# Designing a minibinder against ExbD

The target is biopolymer transport protein ExbD from Prevotellaceae, possibly one domain of it.

Target sequence: MLLVFFLVTTSIDSDSGLQRRLAPPPQSEEEAELVVRRSDMMRLDIAADNRLTCDGEDITPEELVRRIETFVESKRTKHVLSVHVDRSATYDTYFAMQNAIMAAYNNLRDRYARQRYGRPYAECDTKEKTMVAERYPQRISETTEGGGR

Starting binder: NESEKLRRQILMLFRFFRFVIEDIYVISSPEARKEFSRLYKEVEEMEKEFKKSDLSVEDKKELIKAYKMFYRFLQSLQYQLFKEKSEEKENQ

Predicted structure:
Amino acid sequence: MLLVFFLVTTSIDSDSGLQRRLAPPPQSEEEAELVVRRSDMMRLDIAADNRLTCDGEDITPEELVRRIETFVESKRTKHVLSVHVDRSATYDTYFAMQNAIMAAYNNLRDRYARQRYGRPYAECDTKEKTMVAERYPQRISETTEGGGR
Amino acid sequence: NESEKLRRQILMLFRFFRFVIEDIYVISSPEARKEFSRLYKEVEEMEKEFKKSDLSVEDKKELIKAYKMFYRFLQSLQYQLFKEKSEEKENQ
Repeated sequence: MLLVFFLVTTSIDSDSGLQRRLAPPPQSEEEAELVVRRSDMMRLDIAADNRLTCDGEDITPEELVRRIETFVESKRTKHVLSVHVDRSATYDTYFAMQNAIMAAYNNLRDRYARQRYGRPYAECDTKEKTMVAERYPQRISETTEGGGR
Repeated sequence: NESEKLRRQILMLFRFFRFVIEDIYVISSPEARKEFSRLYKEVEEMEKEFKKSDLSVEDKKELIKAYKMFYRFLQSLQYQLFKEKSEEKENQ
């Protein structure tokens, strides 16, 4: 199982040229914010006590879906979801947040595909899906606070 | 019960894997699409094997840890590819 993961990563890096020698990725939210305007960033947090917040406000997963849809529609290709998850967070809370994120992008892409191509996103061909995905790109940057253990 | 809860969480991770790999596939070059199509098929086989399995609660807990790491890797790749796509359009 982990061997498949390793083989894929080495194959992708070799074939696609993704092994470019880039600067180390940002170590903190502040480094990421230097690359992205604050108004184009939505911050999602799961605290050690499992409180889910959006830009510092408590939020339910259901409300999060709507909040992300509105934000991504307004910012489109400029948006970034900056996700910060405490290492003590439960899997229940983490997966609820991730499911809400996925639902928001699905809803945005499905509505646009129906409007433009007359069919749901899943039924679009590859060229149509590329157009829709580039209009609503999944720009999610996740950092685990506390050093990743 | 806890075993059934963990089973549902692992199945949700497979849904997340497919979602991200499909997105990566769609924005990848034609050459890279072959590798991501293979990865998608591997994930489908992993899910089929998981559904047939009778893993203990402890084995499921270890699997979730490994799969969460894999999911974060896929999301990191997705982010990088969209970033590169954006930079290519700016240079045109």

All structures and binding effects described here are computed, not measured.

## 1. Q78L

What does Q78L, in the binder's third helix, do?

Result: The variant is predicted to bind better and becomes the running best. Leucine gives up glutamine's hydrogen bond to target loop residue Gln138 but still packs against it, while binder Phe19 gains a backbone hydrogen bond there and trades target Asn106 for Tyr105. Nonpolar packing may suit this spot better than an amide does.

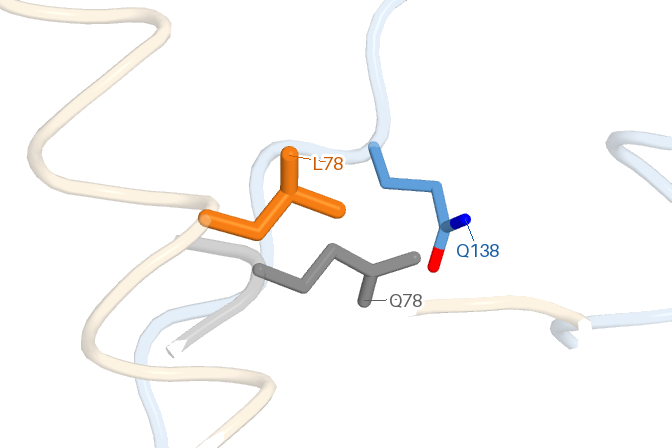
Q78L beside target Gln138, with the old side chain gray, the new one orange and target residues blue. Throughout, dashed lines are the polar contacts of just the one model drawn; only those that persist from model to model count as bonds in the text.

## 2. Y79F

Does Y79F, next along the helix, matter?

Result: Predicted binding is about the same, so tyrosine stays. Both rings lie against target Val80 and Arg139, and phenylalanine also reaches Ile140. The hydroxyl seems dispensable.

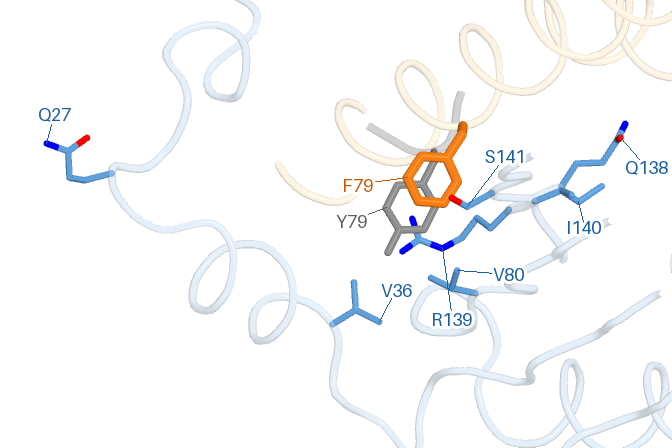
Y79F with target Val80, Arg139 and Ile140.

## 3. M46K, F70W, L78Y

What follows from M46K in helix 2 with F70W and L78Y in helix 3?

Result: The modelled interaction holds level, and none is kept. The binder shifts: its Lys46 hydrogen-bonds to the backbone of target Thr10, its Trp70 spreads from target Phe6 onto Leu7, Pro24 and Pro25, and its Tyr78 adds target Pro137. Losses elsewhere, including binder Phe19's backbone hydrogen bond, may offset these gains.

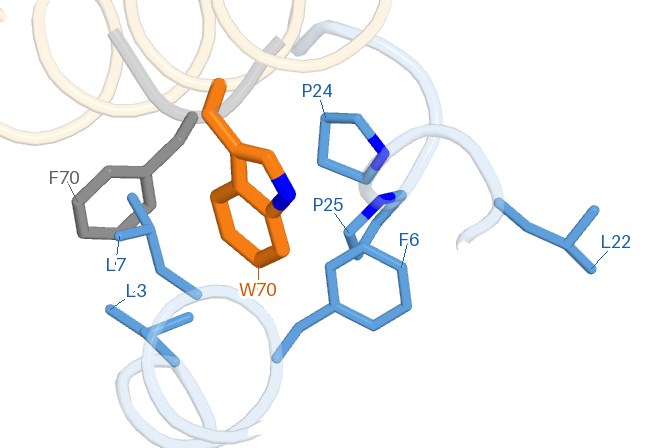
F70W with target Phe6, Leu7, Pro24 and Pro25.

## 4. R15N, K68R, R72K

How does R15N in helix 1 fare alongside K68R and R72K in helix 3?

Result: Predicted binding hardly moves, and the running best stands. Binder position 15 loses its hydrogen bond to target Asn99, position 72 loses its salt bridge to target Glu142, and position 68 still rests on target Tyr94. Neither lost link looks essential.

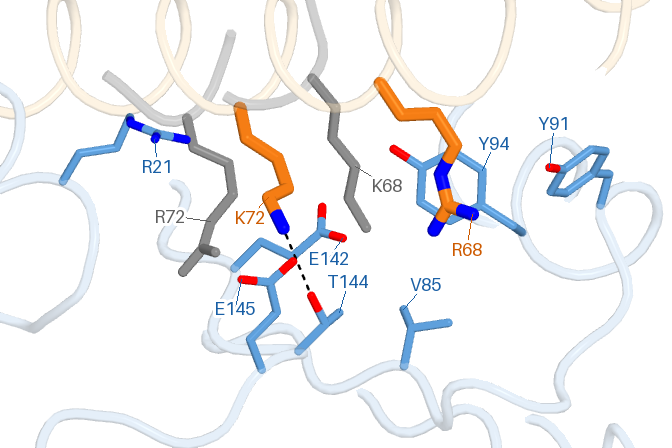
R72K and K68R with target Tyr94, Glu142 and Thr144.

## 5. L39M

What about L39M in helix 2?

Result: No real change is predicted, so leucine remains. It has no steady target contact here, whereas flexible methionine reaches target Ile12, apparently to little effect.

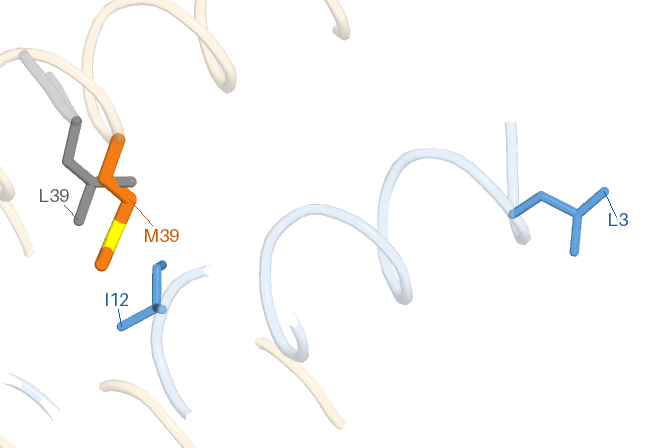
L39M with target Leu3 and Ile12.

## 6. E42K, I64V, K83E

What happens with E42K in helix 2, plus I64V and K83E in helix 3?

Result: The variant is expected to bind about as well and is set aside. Binder Lys42 meets target Leu7, and binder Glu83 forms a salt bridge with target Arg139. Valine at 64, smaller but still hydrophobic, keeps contact with target Tyr91 and adds Phe95.

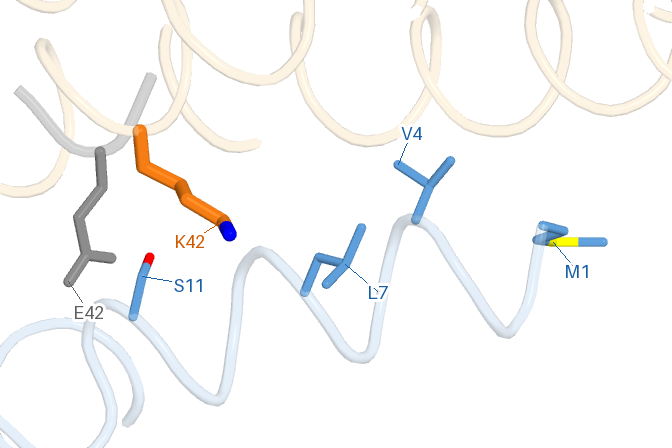
E42K with target Met1, Val4, Leu7 and Ser11.

## 7. E42R

And E42R on its own?

Result: Modelled binding is essentially unchanged, and glutamate stays. It only grazes target Met1, just as arginine grazes Leu7 and Ser11. Charge probably matters little at so peripheral a position.

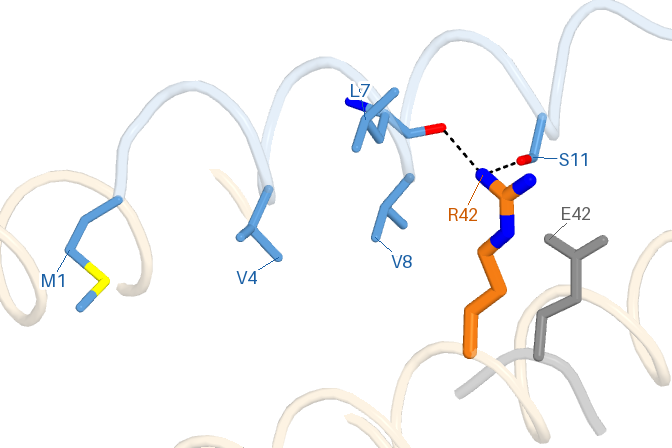
E42R with target Met1, Leu7 and Ser11.

## 8. Q9Y, K61D, F82I

What comes of Q9Y in helix 1 with K61D and F82I in helix 3?

Result: The modelled interaction gets stronger, and all three join Leu78 in the running best. Binder Tyr9 preserves glutamine's hydrogen bond to target Asp92 and its contact with Phe95, while extending over Tyr91. Binder Asp61 hydrogen-bonds to that same tyrosine, where lysine had no steady partner. Binder Ile82 keeps target Pro137, exchanging Ala133, Glu134 and Gln138 for Arg139. Fuller coverage of the target's aromatic patch is a plausible cause, but no substitution can be credited alone.

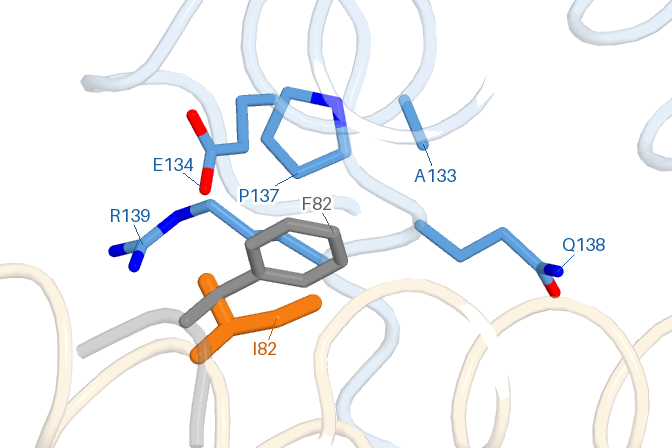
F82I with target Ala133, Glu134, Pro137, Gln138 and Arg139.

## 9. R33K, M69G, L81F

Do R33K in helix 2 and M69G and L81F in helix 3 make a difference?

Result: The prediction stays much the same, and none is adopted. Binder Arg33 merely brushes target Thr126 and Thr130, as binder Leu81 does target Leu18 and Arg21. None of the new residues holds a steady target contact, so little seems to be at stake.

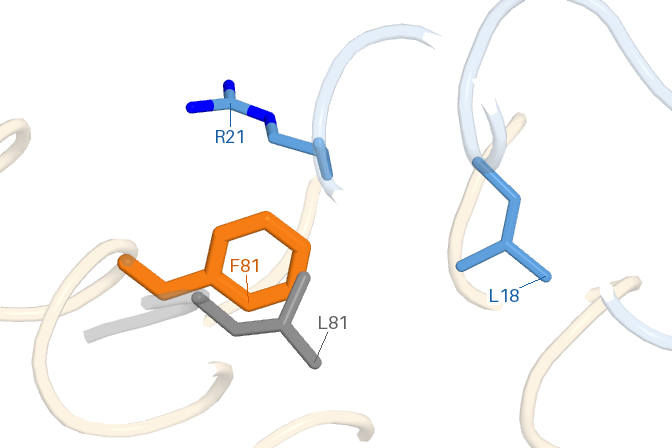
L81F with target Leu18 and Arg21.

## 10. I64N

How does the binder respond to I64N in helix 3?

Result: It is predicted to bind far worse, so isoleucine is retained. Isoleucine packs against target Tyr91 and Phe95, but asparagine scarcely reaches Tyr91. Binder Lys5 and Tyr9 also lose their links to target Asp92. Since valine was tolerated in variant 6, the likely requirement is a hydrophobic side chain against these rings.

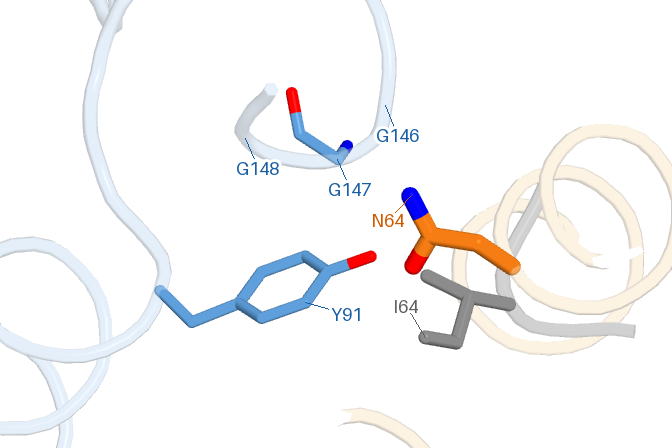
I64N near target Tyr91, with the old binder overlaid on the new pose.

## 11. F73Y, Y79M, K85Y

What do F73Y, Y79M and K85Y do together in helix 3?

Result: Computed binding is comparable, and the running best is unchanged. Binder Tyr73 extends beyond target Leu22 to cover Arg21 through Pro25, adding backbone hydrogen bonds. However, binder Met79 lets go of target Val80, and binder Ile82 loses its packing. At position 85, a hydrogen bond and packing replace the salt bridge to target Glu134. Gains and losses may cancel.

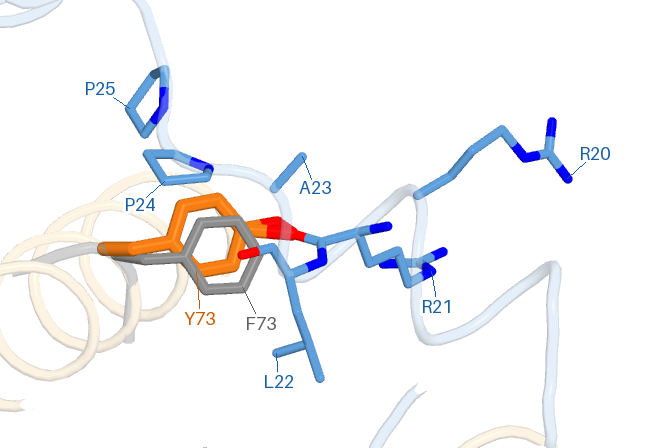
F73Y along target Arg20 to Pro25, with the old binder overlaid on the new pose.

## 12. Y9N, F70I, L78Y

Where does Y9N in helix 1 lead when joined by F70I and L78Y in helix 3?

Result: The modelled interaction gets weaker, and the variant is dropped. Binder Asn9 still hydrogen-bonds to target Asp92 but no longer covers Tyr91, and binder Ile70 loses the contact phenylalanine made with target Phe5. Binder Tyr78 stays against target Gln138, although binder Phe19's backbone bond there disappears, as in variant 3. Reduced aromatic packing may be responsible, but the effects cannot be separated.

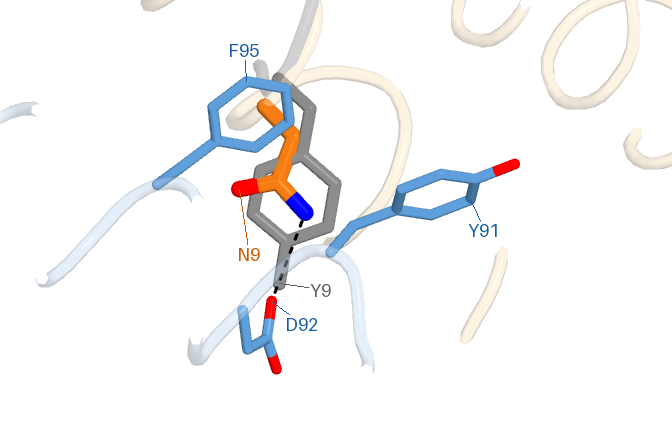
Y9N with target Tyr91, Asp92 and Phe95.

## 13. L13F, F19I, D23S

What is the effect of L13F, F19I and D23S, all in helix 1?

Result: Predicted binding is much worse, and none is carried forward. Binder Phe19 lies against target Met102, Tyr105 and Gln138, a surface isoleucine hardly reaches. Binder Ser23 keeps a hydrogen bond to target Gln138 but, being uncharged, forfeits the salt bridge to Arg109. Binder Phe13 adds target Tyr94 to its Phe95 contact. The losses at 19 and 23 are likely culprits, though neither is tested alone.

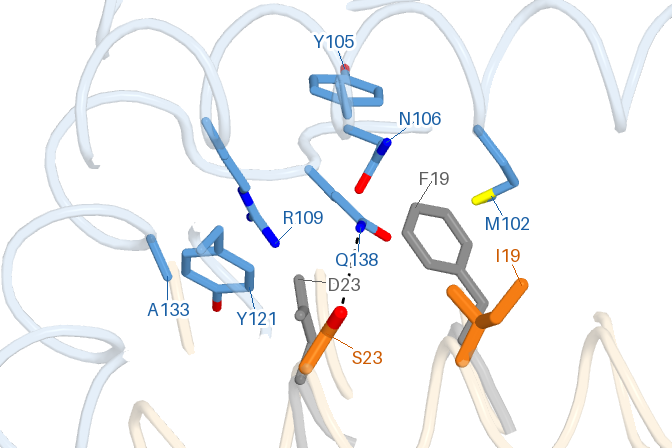
F19I and D23S with target Met102, Tyr105, Arg109 and Gln138.

## 14. V26K

Does V26K, late in helix 1, change anything?

Result: Binding is predicted to be similar, and valine stays. Lysine still packs against target Lys129 and Thr130, reaches Ala133, and hydrogen-bonds to Tyr121 while the backbone bond to Thr130 is lost. Its long hydrocarbon stem may stand in for valine.

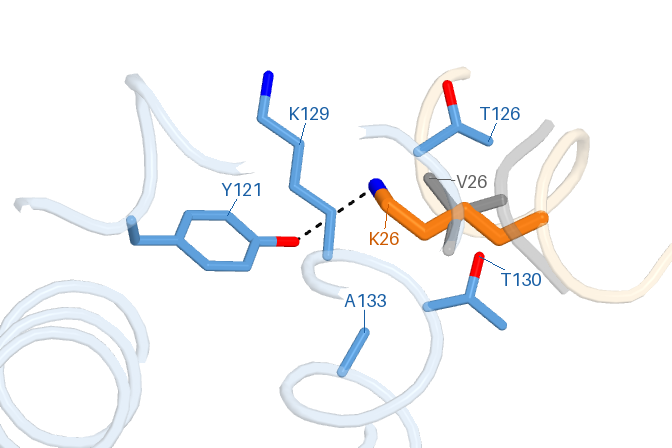
V26K with target Tyr121, Lys129, Thr130 and Ala133.

## 15. V20A, E35D, A66G

What if V20A, E35D and A66G shorten a side chain in each helix?

Result: The modelled interaction is about as strong, and the substitutions are left behind. None of these positions grips the target before or after: binder Ala20 only skims target Gln138, Asp35 skims target Ser11 and Ser14, and Gly66 skims target Met1.

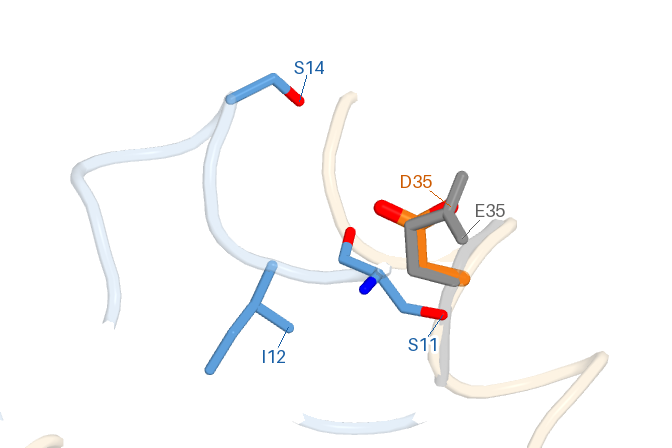
E35D with target Ser11, Ile12 and Ser14.

## 16. E84W

How does E84W, late in helix 3, turn out?

Result: Expected binding is little altered, so glutamate remains. Tryptophan exchanges the salt bridge with target Arg21 for packing on Arg21 and Leu18, while binder Met46, Phe70 and Phe73 lose their contacts. The trade appears roughly even.

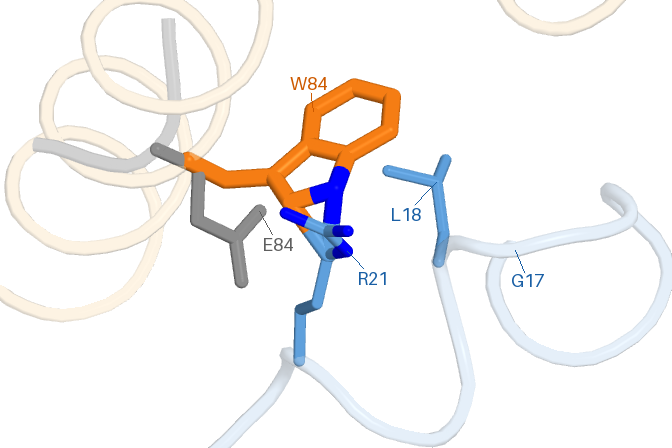
E84W with target Gly17, Leu18 and Arg21.

## 17. V26F

What does V26F bring to helix 1?

Result: Predicted binding again holds steady, and valine is kept. The ring adds target Thr126 and Ala133 to Lys129 and Thr130 but loses the backbone hydrogen bond. As with lysine, broader contact here brings no evident benefit.

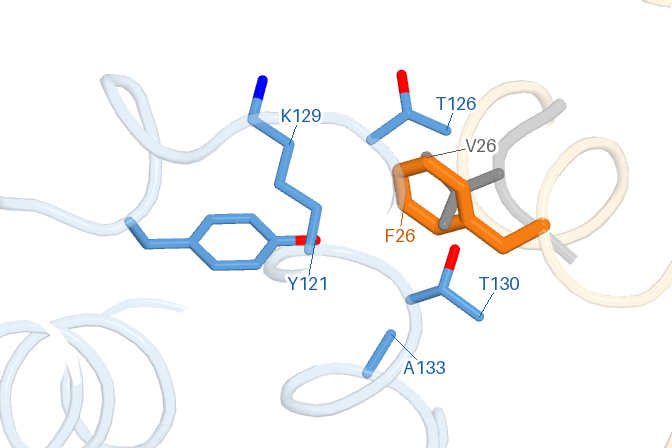
V26F with target Thr126, Lys129, Thr130 and Ala133.

## What this target wants

The best design is variant 8, carrying Q9Y, K61D, Q78L and F82I. It is predicted to bind far better than the starting binder, and its interface is modelled with confidence.

Final sequence: NESEKLRRYILMLFRFFRFVIEDIYVISSPEARKEFSRLYKEVEEMEKEFKKSDLSVEDKDELIKAYKMFYRFLQSLLYQLIKEKSEEKENQ

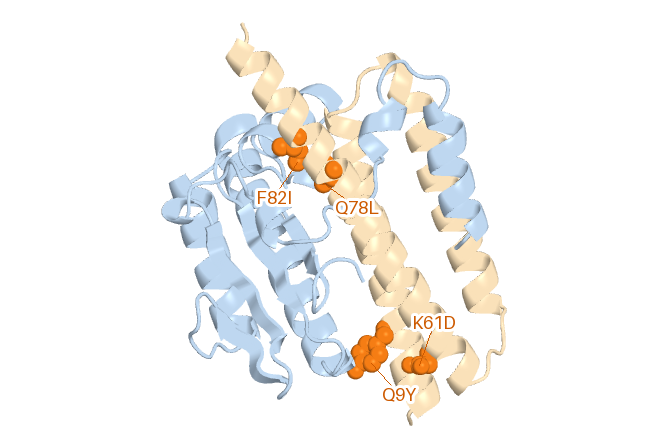
The final complex, with the target pale blue, the binder pale orange and side chains that differ from the start as orange spheres.

The predictions favor hydrophobic cover for target Tyr91 and Phe95, supplied by binder Tyr9, Leu13, Phe16 and Ile64, with valine apparently acceptable at 64. Polar partners border this patch: binder Lys5 and Tyr9 for target Asp92, and binder Asp61 for target Tyr91.

Around target Gln138, they favor leucine over glutamine at binder position 78. They also support keeping binder Phe19 against target Met102 and Tyr105, and acidic binder Asp23 opposite target Arg109, though that evidence comes from combined substitutions.

The changes to avoid are a polar residue such as asparagine at binder position 64 and, less certainly, removing the rings at 9, 19 and 70 or the charge at 23. Binder positions 26, 39, 42, 79 and 84 tolerate the replacements tried, but extra contacts there do not improve predicted binding.